# Round by round on one face of a PIN-family toxin component: a minibinder seminar

Our target was a putative toxin-antitoxin system toxin component of the PIN family, from Candidatus Altarchaeota, and the binder was an 83-residue minibinder.

The target sequence: MVTVVVDTNLFIAGRFNTQSSSNKILDWVVEGTVSAVYSPQIKDENLFILQKVNPPRDFVDKIFKYYNCPHNTLVRPKKRTSACQDKSDNRYLEAAVEGGADYVISNDHHLLDIGEYCGVKILRPGEFTRKIQRKVVVE
The starting binder: QKTEEELIQEFVEWAEEVEKEYNESKGKSPEEIRKAIKEIRKKRKEFAKMIKNMELSDELKYLASSMLDAIDELLAQLEKLLQ

A model of the two together, with the target as the first chain:
Amino acid sequence: MVTVVVDTNLFIAGRFNTQSSSNKILDWVVEGTVSAVYSPQIKDENLFILQKVNPPRDFVDKIFKYYNCPHNTLVRPKKRTSACQDKSDNRYLEAAVEGGADYVISNDHHLLDIGEYCGVKILRPGEFTRKIQRKVVVE
Amino acid sequence: QKTEEELIQEFVEWAEEVEKEYNESKGKSPEEIRKAIKEIRKKRKEFAKMIKNMELSDELKYLASSMLDAIDELLAQLEKLLQ
């Protein structure tokens, strides 16, 4: 099962664009197609920011399911990194390494410019959805 | 004077209007879609300017940037309807 760390900006994109690749990825996590890794810091920021955009009830239900999926993993990274110039983005890399994620998924250029960190690949939402859909079609 | 909360709420309401515009545009003429794109681009420029000129916390700057990215994706979806 593919394991990812999801940048908070995907939740914002999904909140305002139900047909986005970002929203599709969130649905895949909730449905169990993809496993997510997050830390307490990632979760707290995500919930704090999403509160500010008054998500509709069905999106709130999705967030609740996301954080209660048994196939997702909460990690508490012990190693810190400064690989990303934007210090706030380093928490995604730290969680990905600690949780053994295959990908970090983000729209943030600071993360995307790194490309790969400690074996973890960094992809845009559309790149990730095309990659996963191609695997399903071949099989 | 607008507070950070008032600006974010205006942005939220506008972003909801943009998605509604996209969803309704599947049955509209190319000229109606072009008009919508022009209006959305104009207001995006205004929000980007307001965000740049305000002293927002790092968290709200991140939120505002993420919302502008969402608008840009909706604009691209609207432009694709013209192809």

Every structure and every verdict on binding in this talk came out of a computer model; nothing was measured at the bench.

The site was a patch of target helix around Asn9, Ile12, Ala13, Arg15 and Phe16, the loop just after it from Asn17 to Ser20, and a second helix offering Phe48, Ile49, Lys52 and Val53. It was greasy in the middle and polar at the rim. The binder met it with its first and third helices. From helix 1, Val12 and Ala15 lay against target Phe16, Glu16 paired with target Arg15, and Glu19 held target Thr18. From helix 3, Leu63 sat among target Ile12, Ile49, Lys52 and Val53, while Tyr62 bonded to target Asp7 and Asn9. Each round made three substitutions in the best design so far, which I call the parent.

Round 1. On binder helix 3, methionine went in place of Ser66, isoleucine in place of Met67 and methionine in place of Leu74. The Met66/Ile67/Met74 variant — a drop; it was predicted to bind the target far worse, and the parent stayed. Met66 reached target Thr8 and Ile49 as well as the Asn9 and Ile12 that serine had touched, and Met74 stayed on target Asn17. Ile67, however, only grazed target Phe16, where Met67 had packed firmly. Isoleucine is the shorter side chain, which may explain that weaker hold, though hardly the whole fall. Over on helix 1, Glu19 also lost its hydrogen bonds to target Thr18.

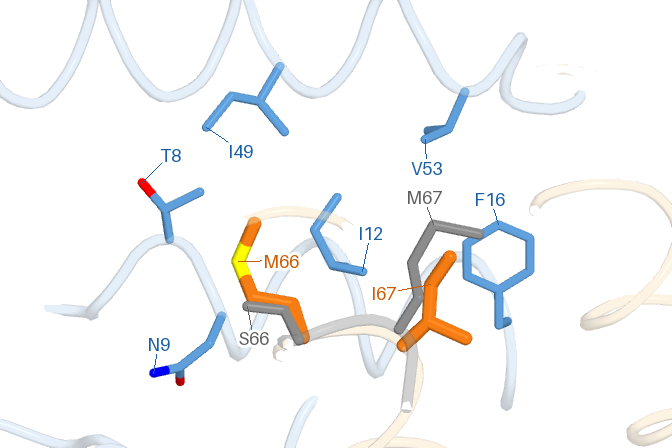
Methionine in place of Ser66 and isoleucine in place of Met67, with the old side chains in gray, the new in orange, and target Thr8, Asn9, Ile12, Phe16, Ile49 and Val53 in blue. Only one of the repeated predictions is pictured each time, with dashes for its possible hydrogen bonds; some don't hold up in repeat predictions, and the text doesn't count them.

Round 2. Alanine replaced Val12 on helix 1, lysine replaced Arg41 on helix 2, and glutamine replaced Glu59 on helix 3. Bottom line on this trio: predicted binding was about the same, so the parent stayed. Ala12 kept target Phe16 but let go of Val53. Residue 41 had no steady target contact before or after. Gln59 left target Phe48 and instead packed on and hydrogen-bonded to Lys52. The pose shifted, costing Glu16 its salt bridge with target Arg15, while Glu19 and the backbone of Ala15 picked up hydrogen bonds to target Asn17. My inference is that the polar gains roughly paid for the losses.

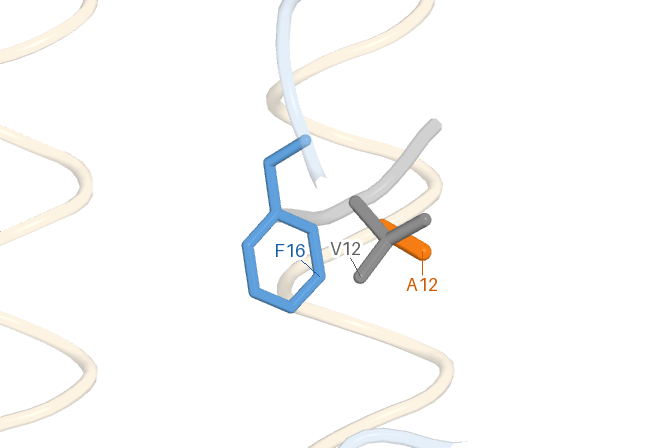
Alanine in place of Val12, with the old binder laid onto the new pose, beside target Phe16.

Round 3. Alanine again replaced Val12, this time with alanine in place of Lys28 in a loop and threonine in place of Ile40 on helix 2. Affinity class for this set: compromised, by the model's estimate, and the parent stayed. Ala12 again held target Phe16 and lost Val53, as a smaller side chain might. Neither Lys28 nor Ile40 had touched the target steadily, and their replacements didn't either. Asn23 even gained a hydrogen bond to target Gln19. Since the same alanine had come through round 2 without a net loss, the contacts don't really explain this result.

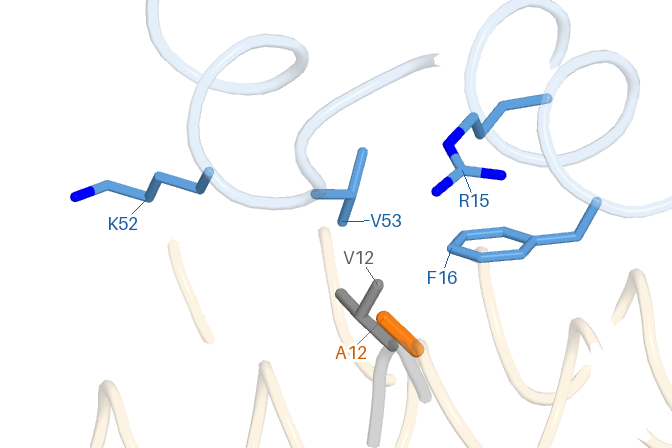
Alanine in place of Val12, with target Arg15, Phe16, Lys52 and Val53.

Round 4. Alanine replaced Val12 once more, alongside tryptophan in place of Glu59 and lysine in place of Glu73, both on helix 3. The Ala12/Trp59/Lys73 variant — a drop; predicted to bind far worse, and not carried forward. In the parent, Glu59 had rested on target Phe48 and Glu73 on target Ser20. The model gave no trustworthy placement for the new complex, so there were no new contacts to read. Tryptophan is far bulkier than glutamate and may have been hard to seat, but this round couldn't separate it from Lys73.

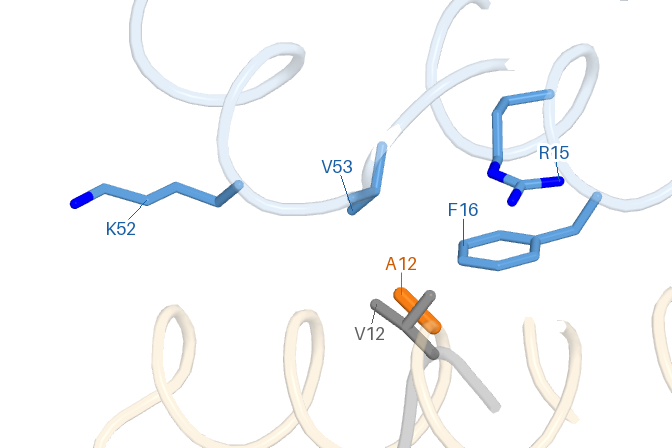
Alanine in place of Val12, with target Arg15, Phe16, Lys52 and Val53.

Round 5. Phenylalanine replaced Ile8 on helix 1 and Tyr62 on helix 3, and leucine replaced Met67. Bottom line on the three together: much poorer predicted binding, and the parent stayed. Phe62 still packed on target Thr8, Asn9 and Ile49, but the hydrogen bonds to target Asp7 and to the backbone of Asn9 were gone. Phenylalanine lacks tyrosine's hydroxyl, a likely part of the cost. Leu67 kept target Phe16, and Phe8 lost even the light brush Ile8 had with target Lys52. Glu19 gained a salt bridge with target Arg15, evidently not enough to compensate.

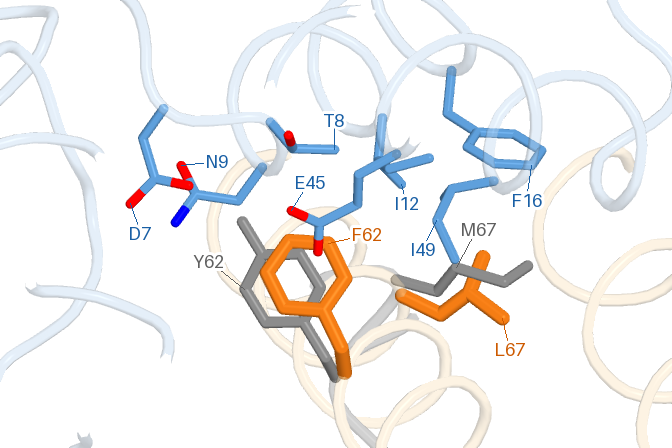
Phenylalanine in place of Tyr62 and leucine in place of Met67, with target Asp7, Thr8, Asn9, Ile12, Phe16, Glu45 and Ile49.

Round 6. Aspartate replaced Ala15 on helix 1, while valine replaced Met67 and leucine replaced Glu73 on helix 3. Affinity class for this combination: badly compromised, as predicted, so the parent stayed. Ala15 and Met67 had both packed on target Phe16, and Glu73 on target Ser20. The model couldn't settle on a pose for the variant, so its contacts are unknown. One plausible reason is that aspartate put a charge where a small, nonpolar side chain had faced an aromatic ring. The other two changes can't be cleared, though.

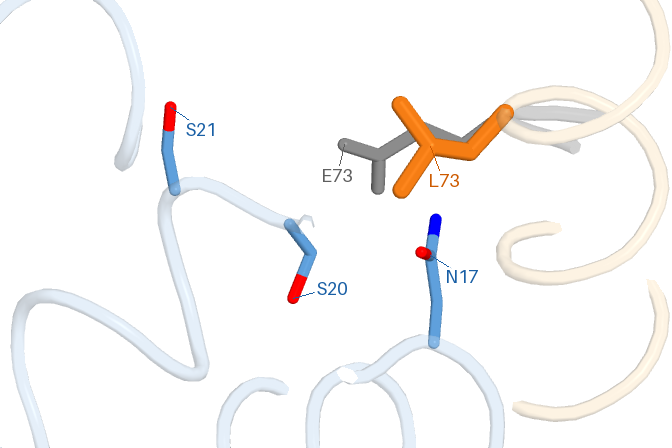
Leucine in place of Glu73, with the variant laid onto the earlier design's pose, near target Asn17, Ser20 and Ser21.

Round 7. Tyrosine replaced Ala15 and asparagine replaced its neighbor Glu16, both on helix 1, with isoleucine in place of Leu74 on helix 3. The Tyr15/Asn16/Ile74 variant — a drop; it was expected to bind far worse, and the parent stayed. Glu16 had formed a salt bridge with target Arg15 and packed on Phe16, and Leu74 had packed on target Asn17. Again no reliable pose emerged. Asparagine carries no charge to pair with target Arg15, which may have hurt, but the bulky Tyr15 was an equal suspect.

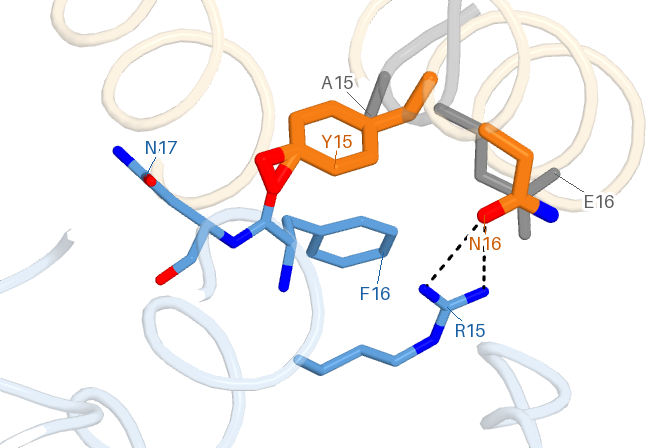
Asparagine in place of Glu16 and tyrosine in place of Ala15, with target Arg15, Phe16 and Asn17.

Round 8. All three substitutions fell on helix 1: tryptophan in place of Val12, isoleucine in place of Ala15 and tyrosine in place of Asn23. Bottom line on this set: far poorer binding, according to the model, and the parent stayed. Val12 had packed on target Phe16 and Val53, Ala15 on the same Phe16, and Asn23 had only brushed target Gln19. The variant's placement was too uncertain to interpret. Enlarging two side chains that both faced target Phe16 may have crowded the helix away, though the round didn't test either alone.

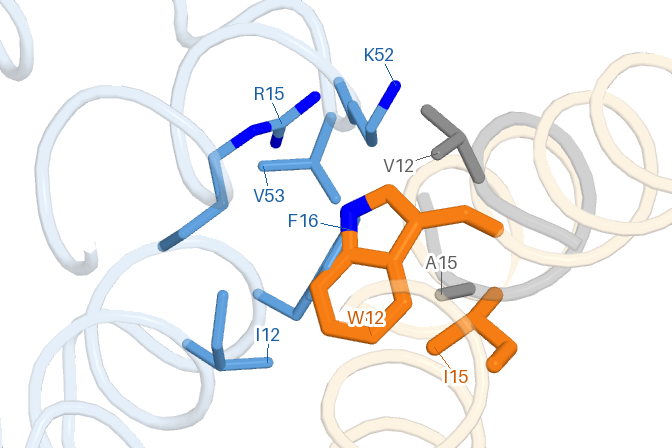
Tryptophan in place of Val12 and isoleucine in place of Ala15, with the variant laid onto the earlier design's pose, near target Ile12, Arg15, Phe16, Lys52 and Val53.

Round 9. Alanine replaced Val12 and leucine replaced Tyr22 on helix 1, and lysine replaced Tyr62 on helix 3. Affinity class for this trio: essentially unaltered in the prediction, so the parent stayed. Ala12 this time kept both target Phe16 and Val53. Leu22 lost the hydrogen bond Tyr22 had made to target Gln19. Lys62 gave up tyrosine's contacts with target Asp7, Thr8, Asn9 and Ile49, and turned to a different group: salt bridges with target Asp86 and Asp89, plus a hydrogen bond to Ser88. Those new charge pairs may have offset what was lost.

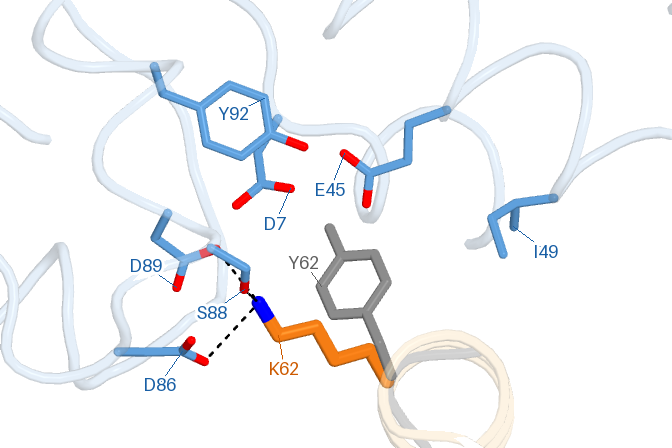
Lysine in place of Tyr62, with target Asp7, Glu45, Ile49, Asp86, Ser88, Asp89 and Tyr92.

Round 10. Helix 3 took methionine in place of Leu63, asparagine in place of Glu73 and histidine in place of Leu74. The Met63/Asn73/His74 variant — a drop; predicted to bind far worse, leaving the parent in place. Met63 kept target Ile12 and Val53 and added Phe16, but lost Ile49 and Lys52. Asn73 gained a hydrogen bond to target Asn17, while His74 lost its hold there. The pose shifted: Val12 came off target Phe16, and Glu16 traded its Arg15 salt bridge for a hydrogen bond to Asn54. Perhaps the new polar contacts couldn't replace the disturbed nonpolar packing.

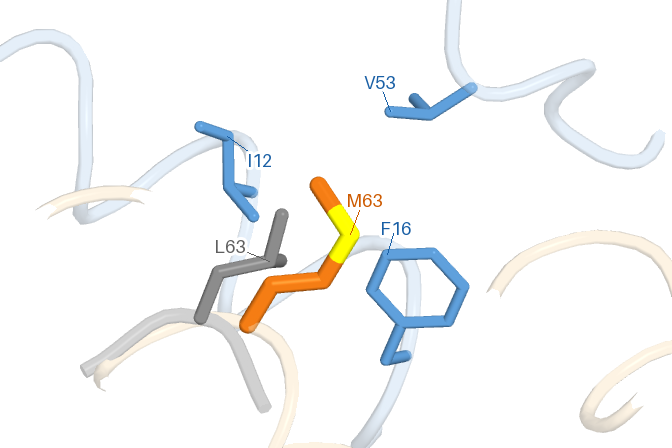
Methionine in place of Leu63, with the old binder laid onto the new pose, near target Ile12, Phe16 and Val53.

Round 11. Leucine replaced Phe11 and aspartate replaced Glu16 on helix 1, with glutamine in place of Glu59 on helix 3. Bottom line on these three: improved predicted binding, and the variant became the new parent. Residue 11 made no steady target contact either way. Asp16 kept both the salt bridge with target Arg15 and the packing on Phe16, as its unchanged charge would allow. Gln59 stayed on target Phe48. Tyr62 gained a hydrogen bond to target Asn9, while Ser66 lost its contact there. These are small shifts, and they don't show which substitution helped.

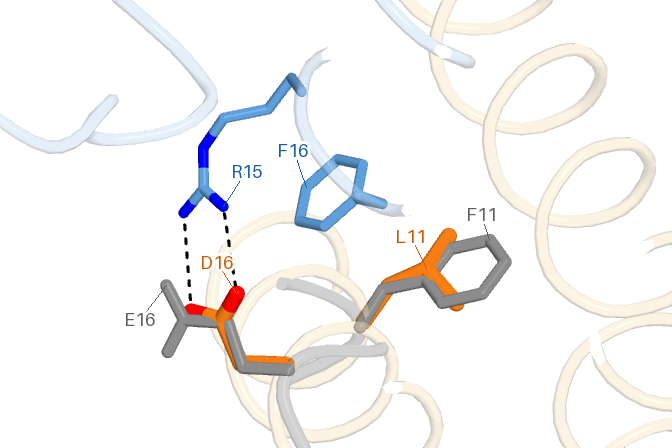
Aspartate in place of Glu16 and leucine in place of Phe11, with target Arg15 and Phe16.

Round 12. On this new parent, valine replaced Ile8 and histidine replaced Gln9 on helix 1, and isoleucine replaced Glu73 on helix 3. Affinity class for the set: compromised, the model predicted, and the parent stayed. Val8 brushed target Lys52 just as Ile8 had, and residue 9 had no steady contact before or after. Glu73 had lightly touched target Ala13, Asn17, Ser20 and Ser21; Ile73 kept only a light touch on Asn17. A nonpolar side chain may suit that polar rim less well. A hydrogen bond from Glu19 to target Thr18 also disappeared.

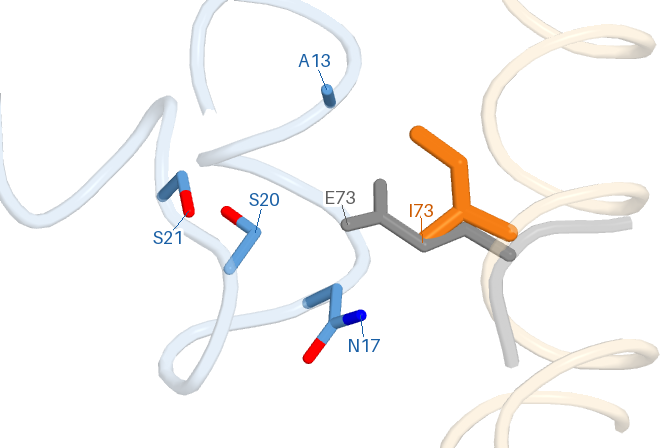
Isoleucine in place of Glu73, with target Ala13, Asn17, Ser20 and Ser21.

Round 13. Aspartate replaced Glu5 and leucine replaced Asn23 on helix 1, and lysine replaced Tyr62 on helix 3. The Asp5/Leu23/Lys62 variant — a keeper; predicted to bind the target better, it became the parent. Asp5 formed a salt bridge with target Lys52, where Glu5 had made no steady contact. Leu23 merely grazed target Gln19. Lys62 left target Asp7, Thr8 and Asn9 for salt bridges with Asp86 and Asp89 and a hydrogen bond to Ser88, as in round 9. Opposite charges meeting at both ends of the interface offer a reasonable explanation, but the three changes weren't separated.

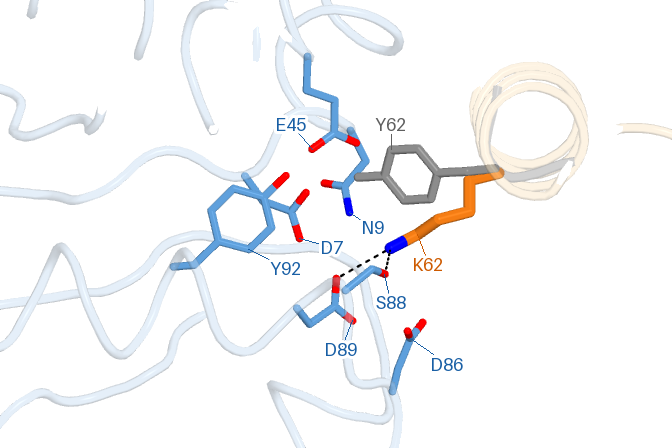
Lysine in place of Tyr62, with target Asp7, Asn9, Glu45, Asp86, Ser88, Asp89 and Tyr92.

Round 14. Phenylalanine replaced Glu19 on helix 1, with isoleucine in place of Met67 and methionine in place of Leu74 on helix 3. Bottom line on this trio: predicted binding was about the same, and the parent stayed. Phe19 still packed on target Asn17 but, having no group to hydrogen-bond with, lost both bonds to Thr18. Ile67 held target Phe16 and Met74 held Asn17. Glu73 lost its hydrogen bond to target Asn17, while Gln59 gained one to Glu45. The contacts don't show clearly what balanced the losses.

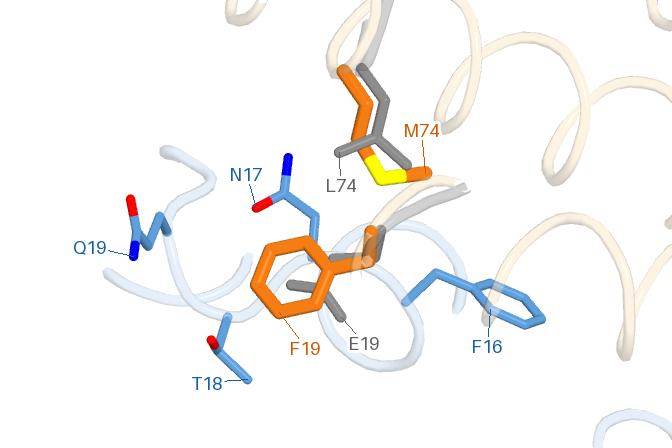
Phenylalanine in place of Glu19 and methionine in place of Leu74, with target Phe16, Asn17, Thr18 and Gln19.

Round 15. Helix 3 received arginine in place of Leu63, tryptophan in place of Ala70 and histidine in place of Glu73. Affinity class for this combination: severely compromised, as computed, and the parent stayed. Leu63 had packed on target Ile12, Ile49, Lys52 and Val53, Ala70 had skimmed Ala13 and Phe16, and Glu73 had bonded to Asn17. No dependable pose came back. Arginine would have brought a positive charge into a largely nonpolar spot beside target Lys52, a likely problem, though Trp70 and His73 remained possible culprits.

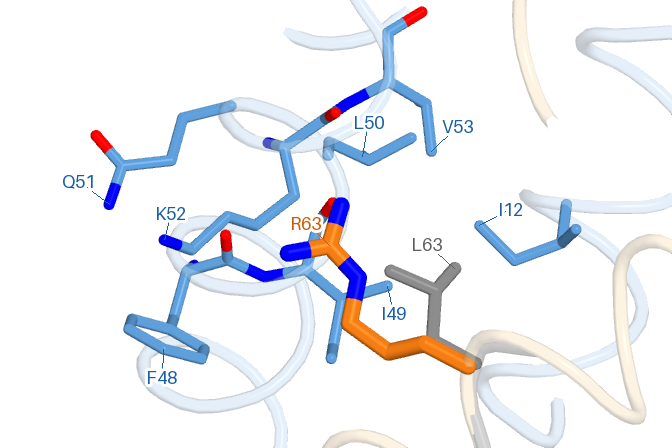
Arginine in place of Leu63, with the variant laid onto the earlier design's pose, near target Ile12, Phe48, Ile49, Leu50, Gln51, Lys52 and Val53.

Round 16. Phenylalanine again replaced Glu19, now with methionine in place of both Ser66 and Leu74 on helix 3. The Phe19/Met66/Met74 variant — no gain, no loss to speak of in the prediction, so the parent stayed. Phe19 again kept target Asn17 and lost the hydrogen bonds to Thr18, and Glu73 again lost its bond to Asn17. Met66 packed on target Thr8 and Asn9 in addition to the Ile12 that Ser66 had touched. That longer side chain's extra contact may have helped to cover the polar losses.

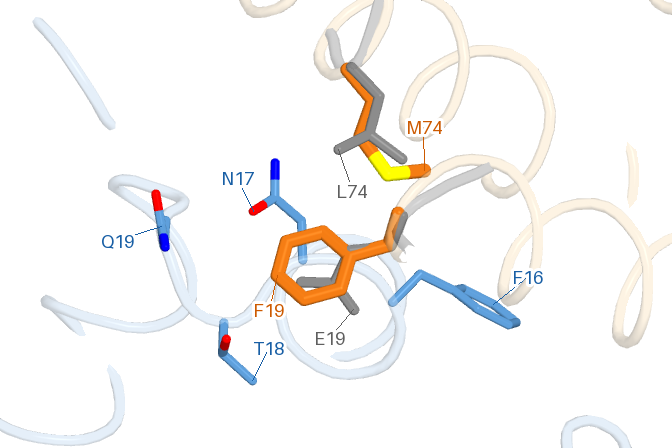
Phenylalanine in place of Glu19 and methionine in place of Leu74, with target Phe16, Asn17, Thr18 and Gln19.

Round 17. Tyrosine replaced both Val12 and Ala15 on helix 1, and tryptophan replaced Gln59 on helix 3. Bottom line on the three: much poorer binding was predicted, and the parent stayed. The binder settled in a different pose. Tyr12 packed on target Ile12, Ala13 and Phe16 but lost Val53; Tyr15 left Phe16 altogether for Asn107; Trp59 kept Ile49, gained Lys52 and lost Phe48. Such an increase in bulk may well have pushed the binder out of its former seat, but no single substitution can be blamed.

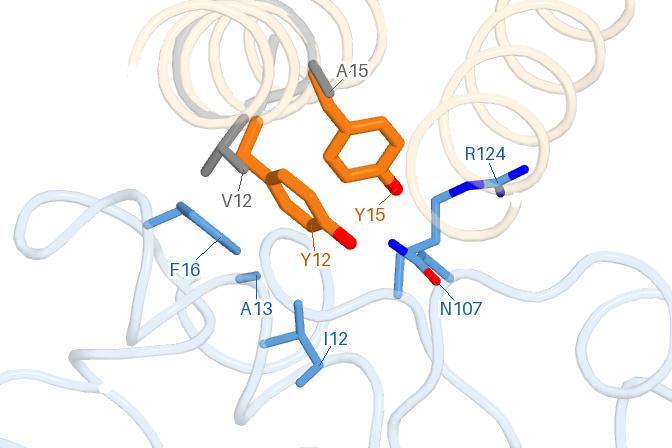
Tyrosine in place of Val12 and Ala15, with the old binder laid onto the new pose, near target Ile12, Ala13, Phe16, Asn107 and Arg124.

Round 18. Isoleucine replaced Leu23 on helix 1, while glutamine replaced Leu63 and alanine replaced Glu73 on helix 3. Affinity class for this set: strongly compromised in the prediction, and the parent stayed. Gln63 kept only target Ile49, losing Ile12, Lys52 and Val53; a polar side chain is a poor match for that mostly nonpolar pocket. Ala73 lost the hydrogen bond to target Asn17, and Ile23 lost leucine's faint touch on Gln19. Tyr22 gained packing on Gln19, to no evident benefit.

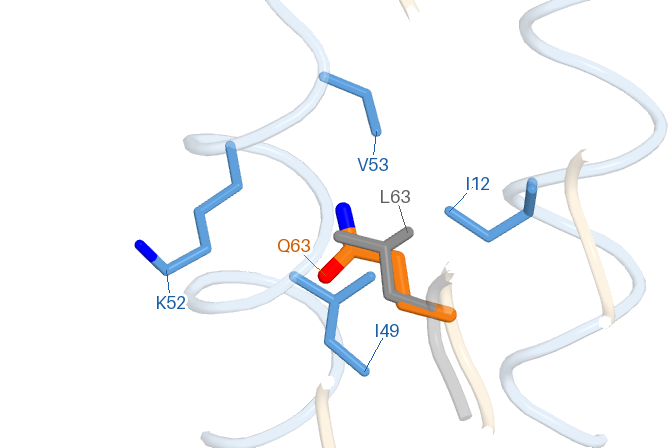
Glutamine in place of Leu63, with target Ile12, Ile49, Lys52 and Val53.

The overall best was therefore the parent set in round 13. It differed from the start by Asp5, Leu11, Asp16, Leu23, Gln59 and Lys62.

The final binder: QKTEDELIQELVEWADEVEKEYLESKGKSPEEIRKAIKEIRKKRKEFAKMIKNMELSDQLKKLASSMLDAIDELLAQLEKLLQ

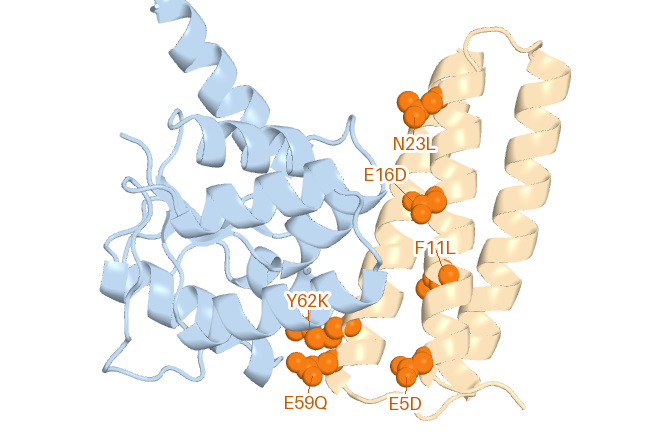
The whole final complex, with the target in pale blue, the binder in pale orange, and the side chains that differ from the start as orange spheres.

So what did this target want from a binder? The predictions favored a nonpolar core. Leucine at binder position 63 belonged among target Ile12, Ile49, Lys52 and Val53; methionine, arginine and glutamine there all came in sets that fared far worse. Position 15, against target Phe16, favored small alanine: every set with aspartate, tyrosine or isoleucine there fell badly. At position 12, valine was the safe choice. Alanine was sometimes tolerated, whereas tryptophan and tyrosine appeared only in sets that failed badly.

Around that core, the predictions favored matched charge. An acid at position 16 suited target Arg15, Asp5 could meet target Lys52, and Lys62 could reach target Asp86 and Asp89. Lysine at 62 was part of one neutral set and one improved one, so its value depended on its company or wasn't its own. Glutamate at position 73, near target Asn17, was never replaced to advantage, though always in mixed company.

Other positions were more forgiving. Glutamine served well at 59, but tryptophan there twice accompanied a large loss. Phenylalanine at 19, and methionine at 66 or 74, left the later parent's predicted binding about level. The things to avoid were bulk against target Phe16 and polar or charged groups in the Leu63 pocket. Since the substitutions always came in threes, these remain leanings rather than proofs, and whether the final design truly binds is still unknown.